# Side-chain changes in a minibinder against the copper chaperone PCu(A)C

The surface the binder covers on PCu(A)C, a copper chaperone from Oceanospirillaceae, is made of β-strands and their neighbouring loops. It mixes histidines and methionines with exposed isoleucines and several charged side chains. The binder is a helical protein of 90 residues.

Target sequence: MKKLIIAATLSVCALPAWAEVSVSEAYVRAVPANQINSAAFMTLTNKGESDLALISATSSAAKTVELHTHQHDNGVMRMRRIDEIQLPAGEAVTLQPGGLHVMLIGLTQPLNPDQNVDLTLKFSDNSEEVLNVPVKSVVGMMPNKTPHAQHHNTNQ

Starting binder sequence: GLKKLEKTGKKFAKELKKILKTSKSKKELRKKHDKFQKKNYKLLMALLKFRIEFRKMPPKKRSKKARKAYKAVDAVYKLMSYIFWILYND

The two are predicted to dock like this:
Amino acid sequence: MKKLIIAATLSVCALPAWAEVSVSEAYVRAVPANQINSAAFMTLTNKGESDLALISATSSAAKTVELHTHQHDNGVMRMRRIDEIQLPAGEAVTLQPGGLHVMLIGLTQPLNPDQNVDLTLKFSDNSEEVLNVPVKSVVGMMPNKTPHAQHHNTNQ
Amino acid sequence: GLKKLEKTGKKFAKELKKILKTSKSKKELRKKHDKFQKKNYKLLMALLKFRIEFRKMPPKKRSKKARKAYKAVDAVYKLMSYIFWILYND
């Protein structure tokens, strides 16, 4: 007498607890000493399986930090503060000039290329990433500037 | 007061718009913007302090006068962010 035993396999689909955002290629834009604003750029990679968002940032180098995007409105480029930057699961989101960025407002210190700036990122899962971000001179020149001058600008 | 913040914000937004309209190159825009920031540094910091404080305020405690002042101050900082983008982005 053969009994057919259907073994119920308990399939444990445990999602990995990788709600982790990796930060790469981070830098803060060097600016002359009298500038009140600068920006940070980076690549944010959500290595987890759940969607996340960058919801805020802070830095001791600025009185306030905001998340911004560029918005085209009737052929006019405008920068706009946004509440968060979406970080879809398994995707990389690049914060770059002309796109999404972290705006440092009311600079409290000089931002020279030989310096680093602290930056703390807060995500929608309440996790934080504490960064020591290099200051870089990535000055975009007017279209008629020669390439030779792009990294050898005189102090003015 | 709140009326002075609104007045200063409107004045600075007008000045920044004029700098944008009248500058014929990035070099000229940078020079005028640098001069504006240096000349007005203390007032710009006072405007920023108010902007930060207003955003921390619960919405129901934001008076009509405070909202008008915020709108004027926020316009200054939007214009300064835009000028930063022009000057320091590709």
């Amino acid at each position: 007498m053969k009994k057919l035993i259907i073994a119920a396999t308990l399939s444990v689909c445990a999602l990995p607890a990788w709600a982790e955002v990796s930060v790469s290629e981070a830098y803060v834009r060097a600016v002359p000493a009298n500038q009140i604003n600068s920006a940070a750029f980076m690549t944010l990679t959500n290595k987890g399986e759940s969607d996340l968002a960058l919801i805020s940032a802070t830095s001791s180098a600025a009185k306030t930090v905001e998340l911004h995007t560029h918005q085209h409105d009737n052929g006019v480029m405008r920068m706009r503060r946004i509440d968060e930057i979406q970080l879809p699961a398994g995707e990389a989101v690049t914060l770059q000039p002309g796109g999404l960025h972290v705006m440092l407002i009311g600079l409290t210190q000089p931002l020279n290329p030989d310096q680093n700036v602290d930056l703390t990122l807060k995500f929608s899962d309440n996790s934080e990433e504490v960064l020591n971000v290099p200051v870089k001179s990535v000055v975009g020149m007017m279209p008629n500037k020669t390439p030779h001058a792009q990294h050898h600008n005189t102090n003015q | 007061g709140l009326k002075k913040l609104e007045k200063t914000g409107k004045k600075f937004a007008k000045e920044l718009k004029k700098i944008l309209k009248t500058s014929k190159s990035k070099k000229e825009l940078r020079k005028k913007h640098d001069k504006f920031q240096k000349k007005n540094y203390k007032l710009l910091m006072a405007l920023l302090k108010f902007r930060i404080e207003f955003r921390k305020m619960p919405p129901k405690k934001r008076s009509k006068k405070a909202r008008k002042a915020y709108k004027a101050v926020d316009a200054v900082y939007k214009l300064m962010s835009y000028i930063f983008w022009i000057l320091y982005n590709d």

Nothing here has been tested at the bench: the structures and all effects on binding are model predictions.

Binder helix 2 runs from the target loop holding Asn34, Gln35 and Ile36 across to target Lys63, Glu66 and Arg81. Helix 3 and the binder's tail lie over target Arg29, His70, Met79 and Met103. Each mutant is made from the template, the best design so far, and compared with it.

## W85A and N89M

The predicted effect of W85A with N89M is positive. Binder Trp85 hydrogen-bonds to target His70 and lies against Met77, Met79 and Gly98; alanine keeps only Met79. In the tail, binder Asn89 trades its hydrogen bond to target Arg29 for a methionine that reaches Phe41, His70 and His101 as well as Pro97. A flexible, nonpolar chain plausibly suits this cluster of rings, though the mutant cannot divide the credit between its changes. Both enter the template.

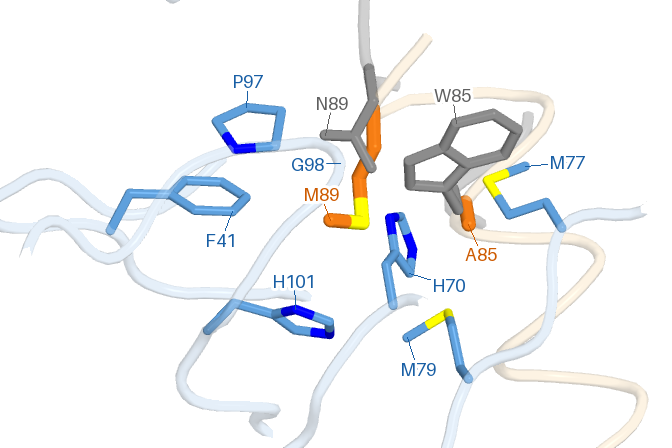
W85A and N89M near target Phe41, His70, Met79, Pro97 and His101, with old side chains gray, new ones orange and target residues blue. Only one of the repeated predictions is pictured each time, with dashes for its possible hydrogen bonds; the text counts only contacts that most of the models share.

## H33Q and R55K

Together, H33Q and R55K have a negative predicted effect. Binder position 33 only grazes target Gln35 with either side chain. Binder Lys55 gains a salt bridge to target Glu66, but gives up the arginine's packing against target Arg81 while staying near its like charge. Binder Gln37 also loses a hydrogen bond to target Gln35. These losses may outweigh the new ion pair, and the template stays.

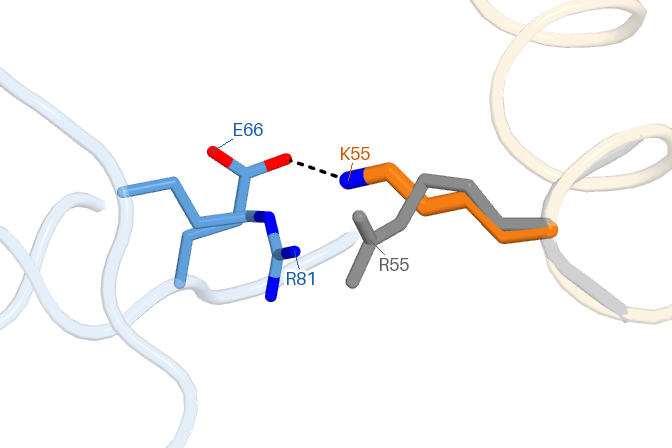
R55K beside target Glu66 and Arg81, with the old binder superposed on the new pose.

## R55Y and S81D

For R55Y with S81D, the predicted effect is strongly negative. The binder adopts a different pose, in which its Tyr55 meets target Thr94 instead of Arg81. Binder Asp81 leaves target Met79, where the serine sits, for a salt bridge with Arg29 and contact with Phe41 and Pro97. A carboxylate may be poorly accommodated beside the methionine, but either change could drive the move. Neither is kept.

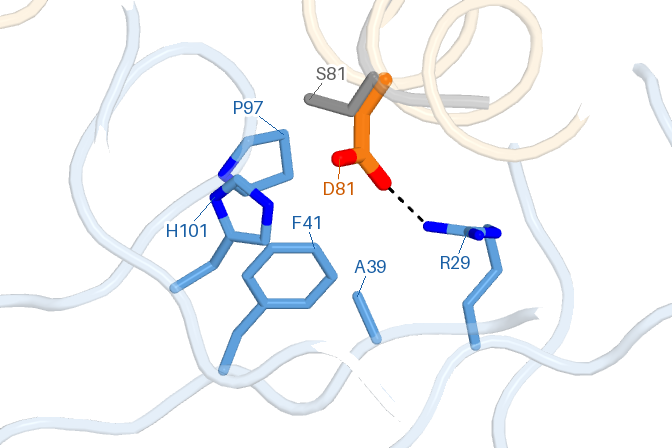
S81D with target Arg29, Phe41 and Pro97, the old binder overlaid on the new pose.

## M89N

Reverting one position with M89N gives a negative predicted effect. Binder Asn89 touches only target Pro97, losing Phe41, His70 and His101, and it does not recover the original hydrogen bond to Arg29. Binder Tyr88 also slips off target Gln35. With alanine at 85, then, the methionine makes a contribution of its own, probably by covering those rings. It stays in the template.

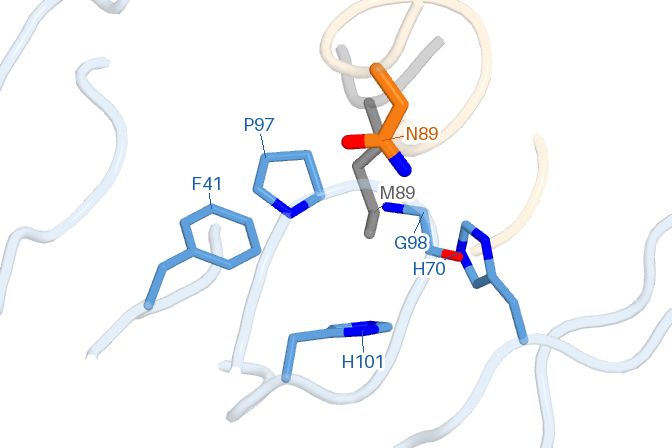
M89N among target Phe41, His70, Pro97 and His101.

## M89I

M89I is negative in its predicted effect. Binder Ile89 holds on to target Phe41, Pro97 and His101 but misses His70. Since both side chains are nonpolar, shape is the likely difference: isoleucine is shorter and branches near the backbone, whereas methionine can extend and bend. The template keeps Met89.

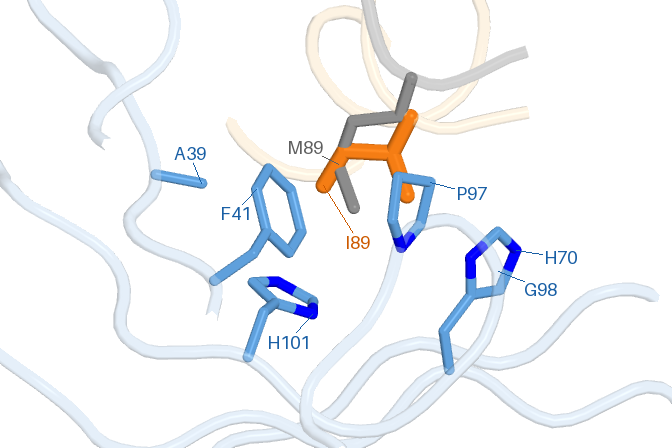
M89I facing target Phe41, His70, Pro97 and His101.

## Q37L and I52E

Combining Q37L and I52E produces a large negative predicted effect. Binder Gln37 hydrogen-bonds to target Gln35 and the backbone of Ile36; leucine can do neither, and simply rests against Asn34 and Gln35. Binder Glu52 gains a hydrogen bond to target Thr64, but loses the isoleucine's contact with Lys63 and brings a negative charge near Glu66.

The pose shifts, lifting binder Leu44 off target Ile36 and binder Leu48 off target Lys63. New hydrogen bonds from binder Tyr77 to target Glu66 and His68 apparently do not compensate. Both changes are dropped.

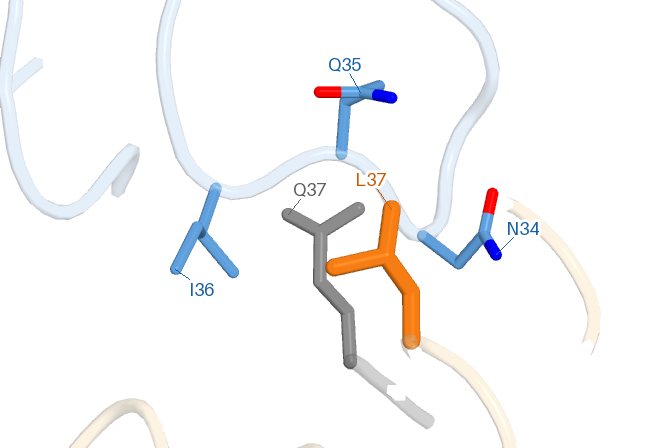
Q37L at the target loop of Asn34, Gln35 and Ile36.

## L44A

The predicted effect of L44A is strongly negative. Binder Leu44 is one of several side chains around target Ile36, and alanine hardly reaches it. Elsewhere, binder Tyr41 picks up target Asn34 and binder Tyr88 loses target Gln35. The shorter side chain probably leaves a gap in the nonpolar shell around the isoleucine. Leu44 is retained.

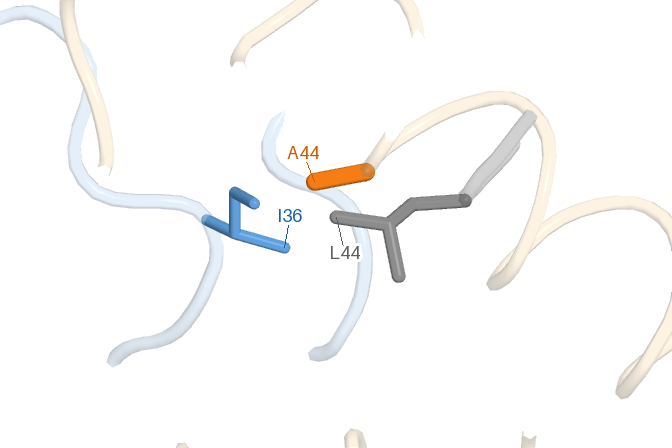
L44A opposite target Ile36.

## S81F

With S81F, the predicted effect is positive. Binder Ser81 touches only target Met79, while the phenylalanine ring also reaches Asn37, His68, Met103 and Ile105. Binder Tyr77 gains contact with target Ile36, although binder Gln37 stops packing against that residue and binder Asp34 loses a hydrogen bond to target Gln35. The ring appears to fill a largely nonpolar space that serine leaves open. Phe81 joins the template.

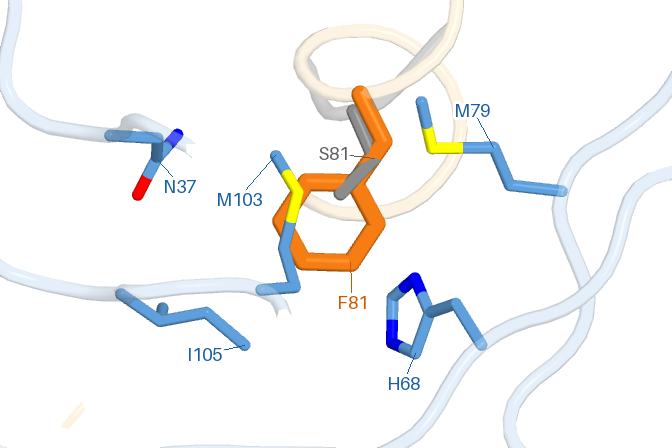
S81F surrounded by target Asn37, His68, Met79, Met103 and Ile105.

## L44V and F84L

L44V paired with F84L has a strongly negative predicted effect. No reliable binding arrangement emerges, so there are no new contacts to read. In the template, binder Leu44 covers target Ile36, and binder Phe84 lies over target Asn37, Ser38, Ala39 and Met103. Shrinking both may weaken the packing on each helix at once, but their shares are unknown. The template is unchanged.

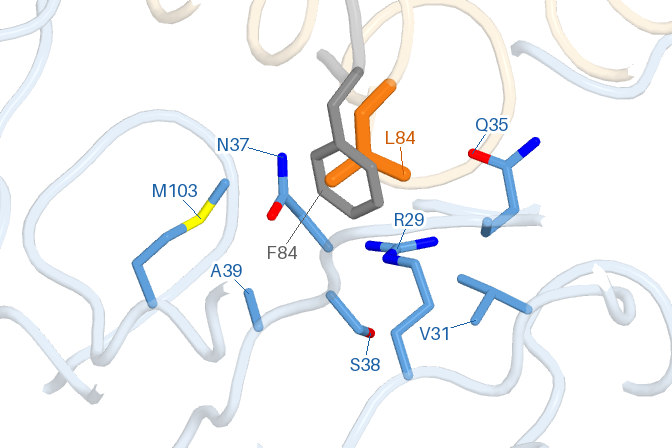
F84L with target Asn37, Ser38, Ala39 and Met103.

## L48Y

A large negative predicted effect follows from L48Y. Binder Leu48 sits between target Lys63 and Ile105. Tyrosine keeps Ile105, exchanges Lys63 for Thr64 and hydrogen-bonds to Glu66, while binder Asp34 and Tyr41 also gain hydrogen bonds. However, binder Ile52, Arg55 and Tyr77 lose their packing against target Lys63, Arg81 and Ile105, respectively. The ring seems too bulky here, disturbing its neighbours, and leucine stays.

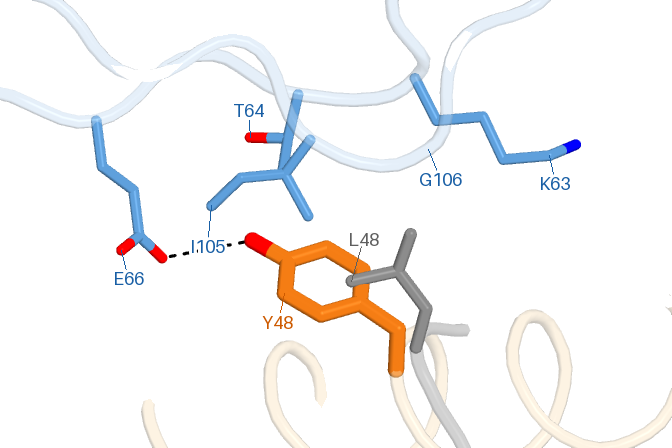
L48Y near target Lys63, Thr64, Glu66 and Ile105.

## F81H and F84W

The predicted effect is negative when F81H and F84W are combined. Binder His81 hydrogen-bonds to target His68 and His101, but lacks the phenylalanine's contacts with Asn37 and Ile105. Binder Trp84 reaches target Arg29 and bonds to the backbone of Asn37. The pose shifts, and binder Met89 leaves target Met79. The added polar contacts may not repay the altered packing, so both phenylalanines remain.

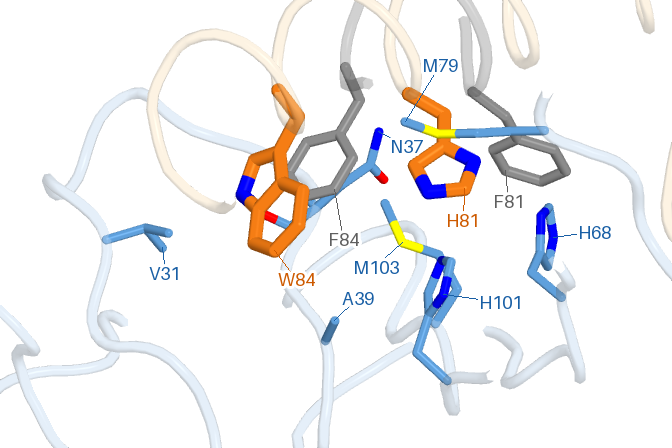
F81H and F84W against target Asn37, His68, Met79, His101 and Met103.

## Y88R

Y88R carries a strongly negative predicted effect. Binder Tyr88 lies against target Arg29 and Pro32, with a backbone hydrogen bond to Arg29. Arginine loses that bond and Pro32, touches Phe41, and puts its charge beside Arg29. Repulsion could explain the accompanying shift in pose, which costs binder Met45, Ile52 and Phe84 their respective contacts with target Ile36, Lys63 and Asn37. The template keeps tyrosine.

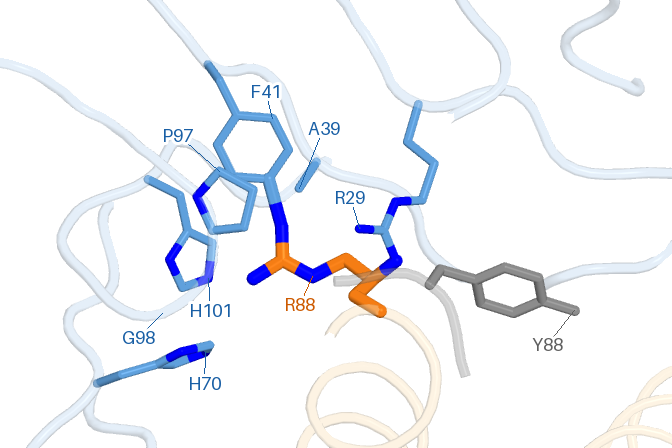
Y88R next to target Arg29 and Phe41.

## R55D and F81M

For the pair R55D and F81M, the predicted effect is negative. Aspartate at binder position 55 might be expected to attract target Arg81, yet the short side chain only brushes it, and binder Arg51 now lies near that like charge. Binder Met81 keeps the ring's partners except target Ile105. Binder Tyr77 hydrogen-bonds to target Glu66 but leaves Ile36 and Ile105. Thinner cover over these isoleucines is a possible cause. Neither change is carried forward.

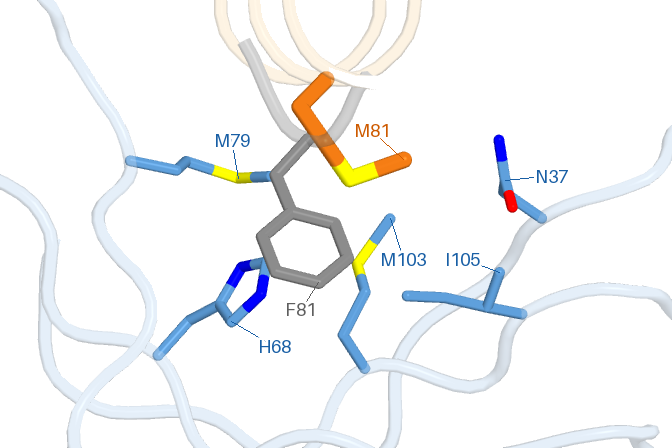
F81M among target Asn37, His68, Met79, Met103 and Ile105.

## Y41K and L44M

Y41K with L44M is essentially neutral in its predicted effect. Both new binder side chains still contact target Ile36, the lysine presumably through its hydrocarbon stem. Binder Phe81 loses target Asn37 with no evident net cost. Unlike alanine, methionine at 44 seems long enough to maintain the cover. With no gain, the template stands.

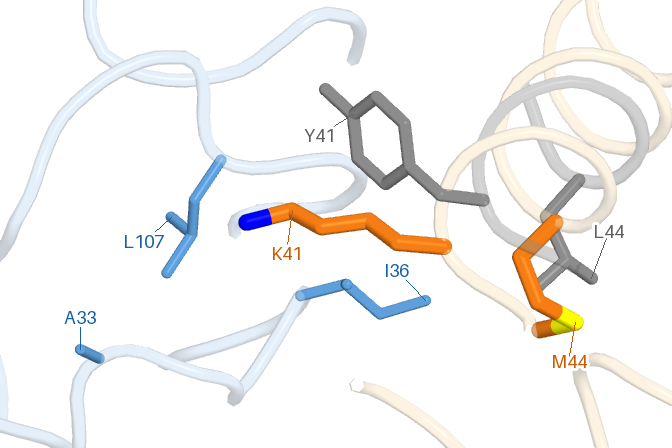
Y41K and L44M around target Ile36.

## L44F

The predicted effect of L44F is about neutral. Binder Phe44 rests against target Ile36 as leucine does. Nearby, binder Gln37 regains packing with Ile36 and binder Asp34 and Tyr41 add hydrogen bonds, while binder Met45 loses target Lys63. Position 44 appears to need nonpolar reach more than one exact shape. Leucine remains in the template.

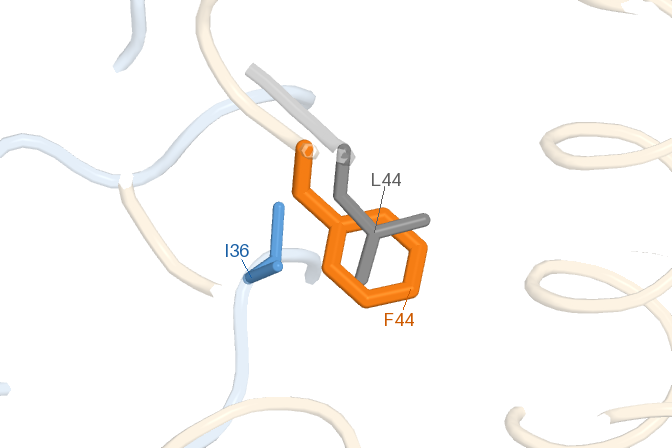
L44F beside target Ile36.

## A85P

For A85P, the predicted effect is negative and large. Binder Ala85 only skims target His70 and Met79, and proline contacts Met77 instead. Binder Phe84 loses target Asn37, and binder Met89 loses target Met79 and His101. Proline cannot donate a backbone hydrogen bond, so it probably distorts helix 3 and misplaces these neighbours. Alanine is kept.

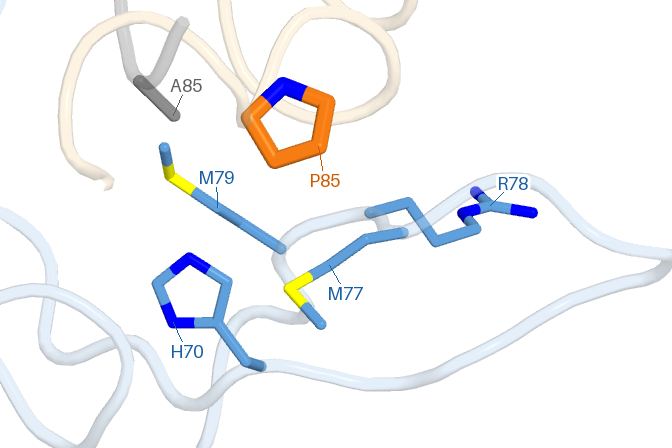
A85P near target His70, Met77 and Met79.

## D34N

D34N has no appreciable predicted effect. Binder Asp34 makes only glancing contact with target Pro32, Asn34 and Gln35, and asparagine does the same while also grazing Ala33. The charge seems to matter little at this edge of the interface. The template stays as it is.

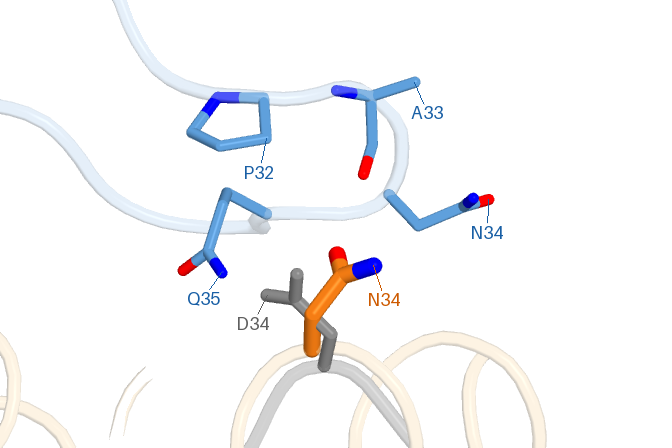
D34N alongside target Pro32, Ala33, Asn34 and Gln35.

## K38R and R51E

Making K38R and R51E together gives a strongly negative predicted effect. The mutant finds no dependable placement on the target. In the template, binder Lys38 touches target Asn34 and binder Arg51 forms a salt bridge with target Glu66. K38R preserves charge, whereas R51E would set two carboxylates together. That makes the reversal the likelier cause, though it is not tested alone. Neither change is adopted.

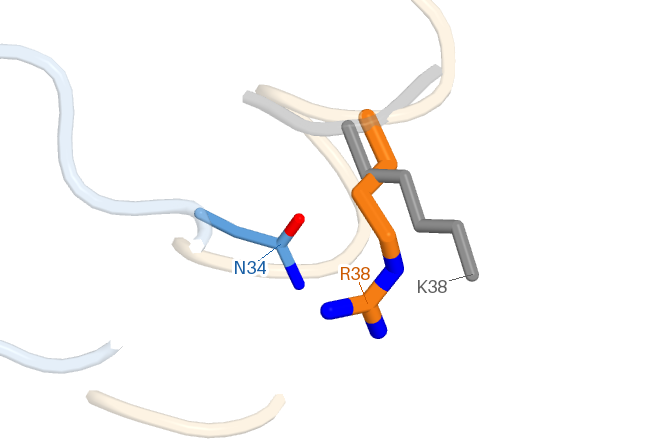
K38R by target Asn34, with the mutant superposed on the template's pose.

## What the target wants from a binder

The best design carries S81F, W85A and N89M. It is predicted to bind far better than the starting binder, and its interface is modelled with confidence.

Final binder sequence: GLKKLEKTGKKFAKELKKILKTSKSKKELRKKHDKFQKKNYKLLMALLKFRIEFRKMPPKKRSKKARKAYKAVDAVYKLMFYIFAILYMD

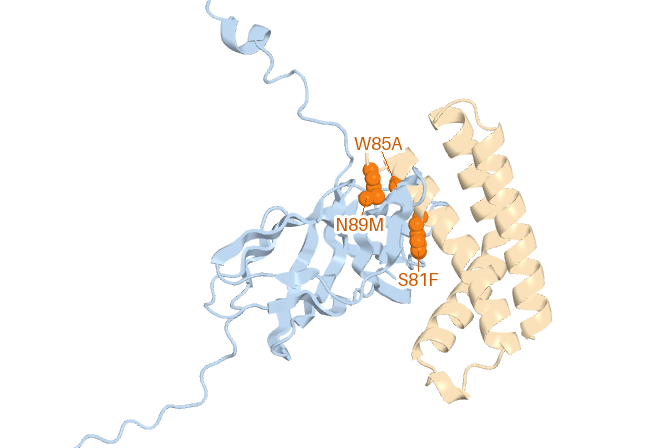
The final complex, with the target pale blue, the binder pale orange and the side chains that differ from the start as orange spheres.

The predictions favor close, largely nonpolar packing over the target's strands. At binder position 81, they favor phenylalanine spanning target His68, Met79, Met103 and Ile105. At 89, flexible methionine does better than isoleucine or asparagine against target Phe41, Pro97 and His101. Alanine at 85 accompanies it, although its separate benefit is unknown. Binder Phe84 covers target Asn37 to Ala39, and binder Tyr88 offers an uncharged ring to target Arg29.

Target Ile36 is enclosed by binder positions 41, 44, 45, 77 and 80. Position 44 appears to need a nonpolar side chain of at least leucine's size, with phenylalanine tolerated, and methionine too in the company of Lys41. At binder position 48, between target Lys63 and Ile105, leucine is favored over the larger tyrosine.

The final model also keeps binder Gln37 hydrogen-bonded to the target's Gln35–Ile36 loop, binder Arg51 paired with target Glu66, and binder Ile52 and Arg55 against target Thr64 and Arg81, respectively. Support for these residues and for Phe84 is less direct, since each is changed only in double mutants.

The predictions argue against alanine at 44, tyrosine at 48, proline at 85 and arginine at 88, and more tentatively against acidic residues at 51, 52 and 81. On this surface, a new hydrogen bond or salt bridge repeatedly fails to improve predicted binding when existing packing is lost along with it.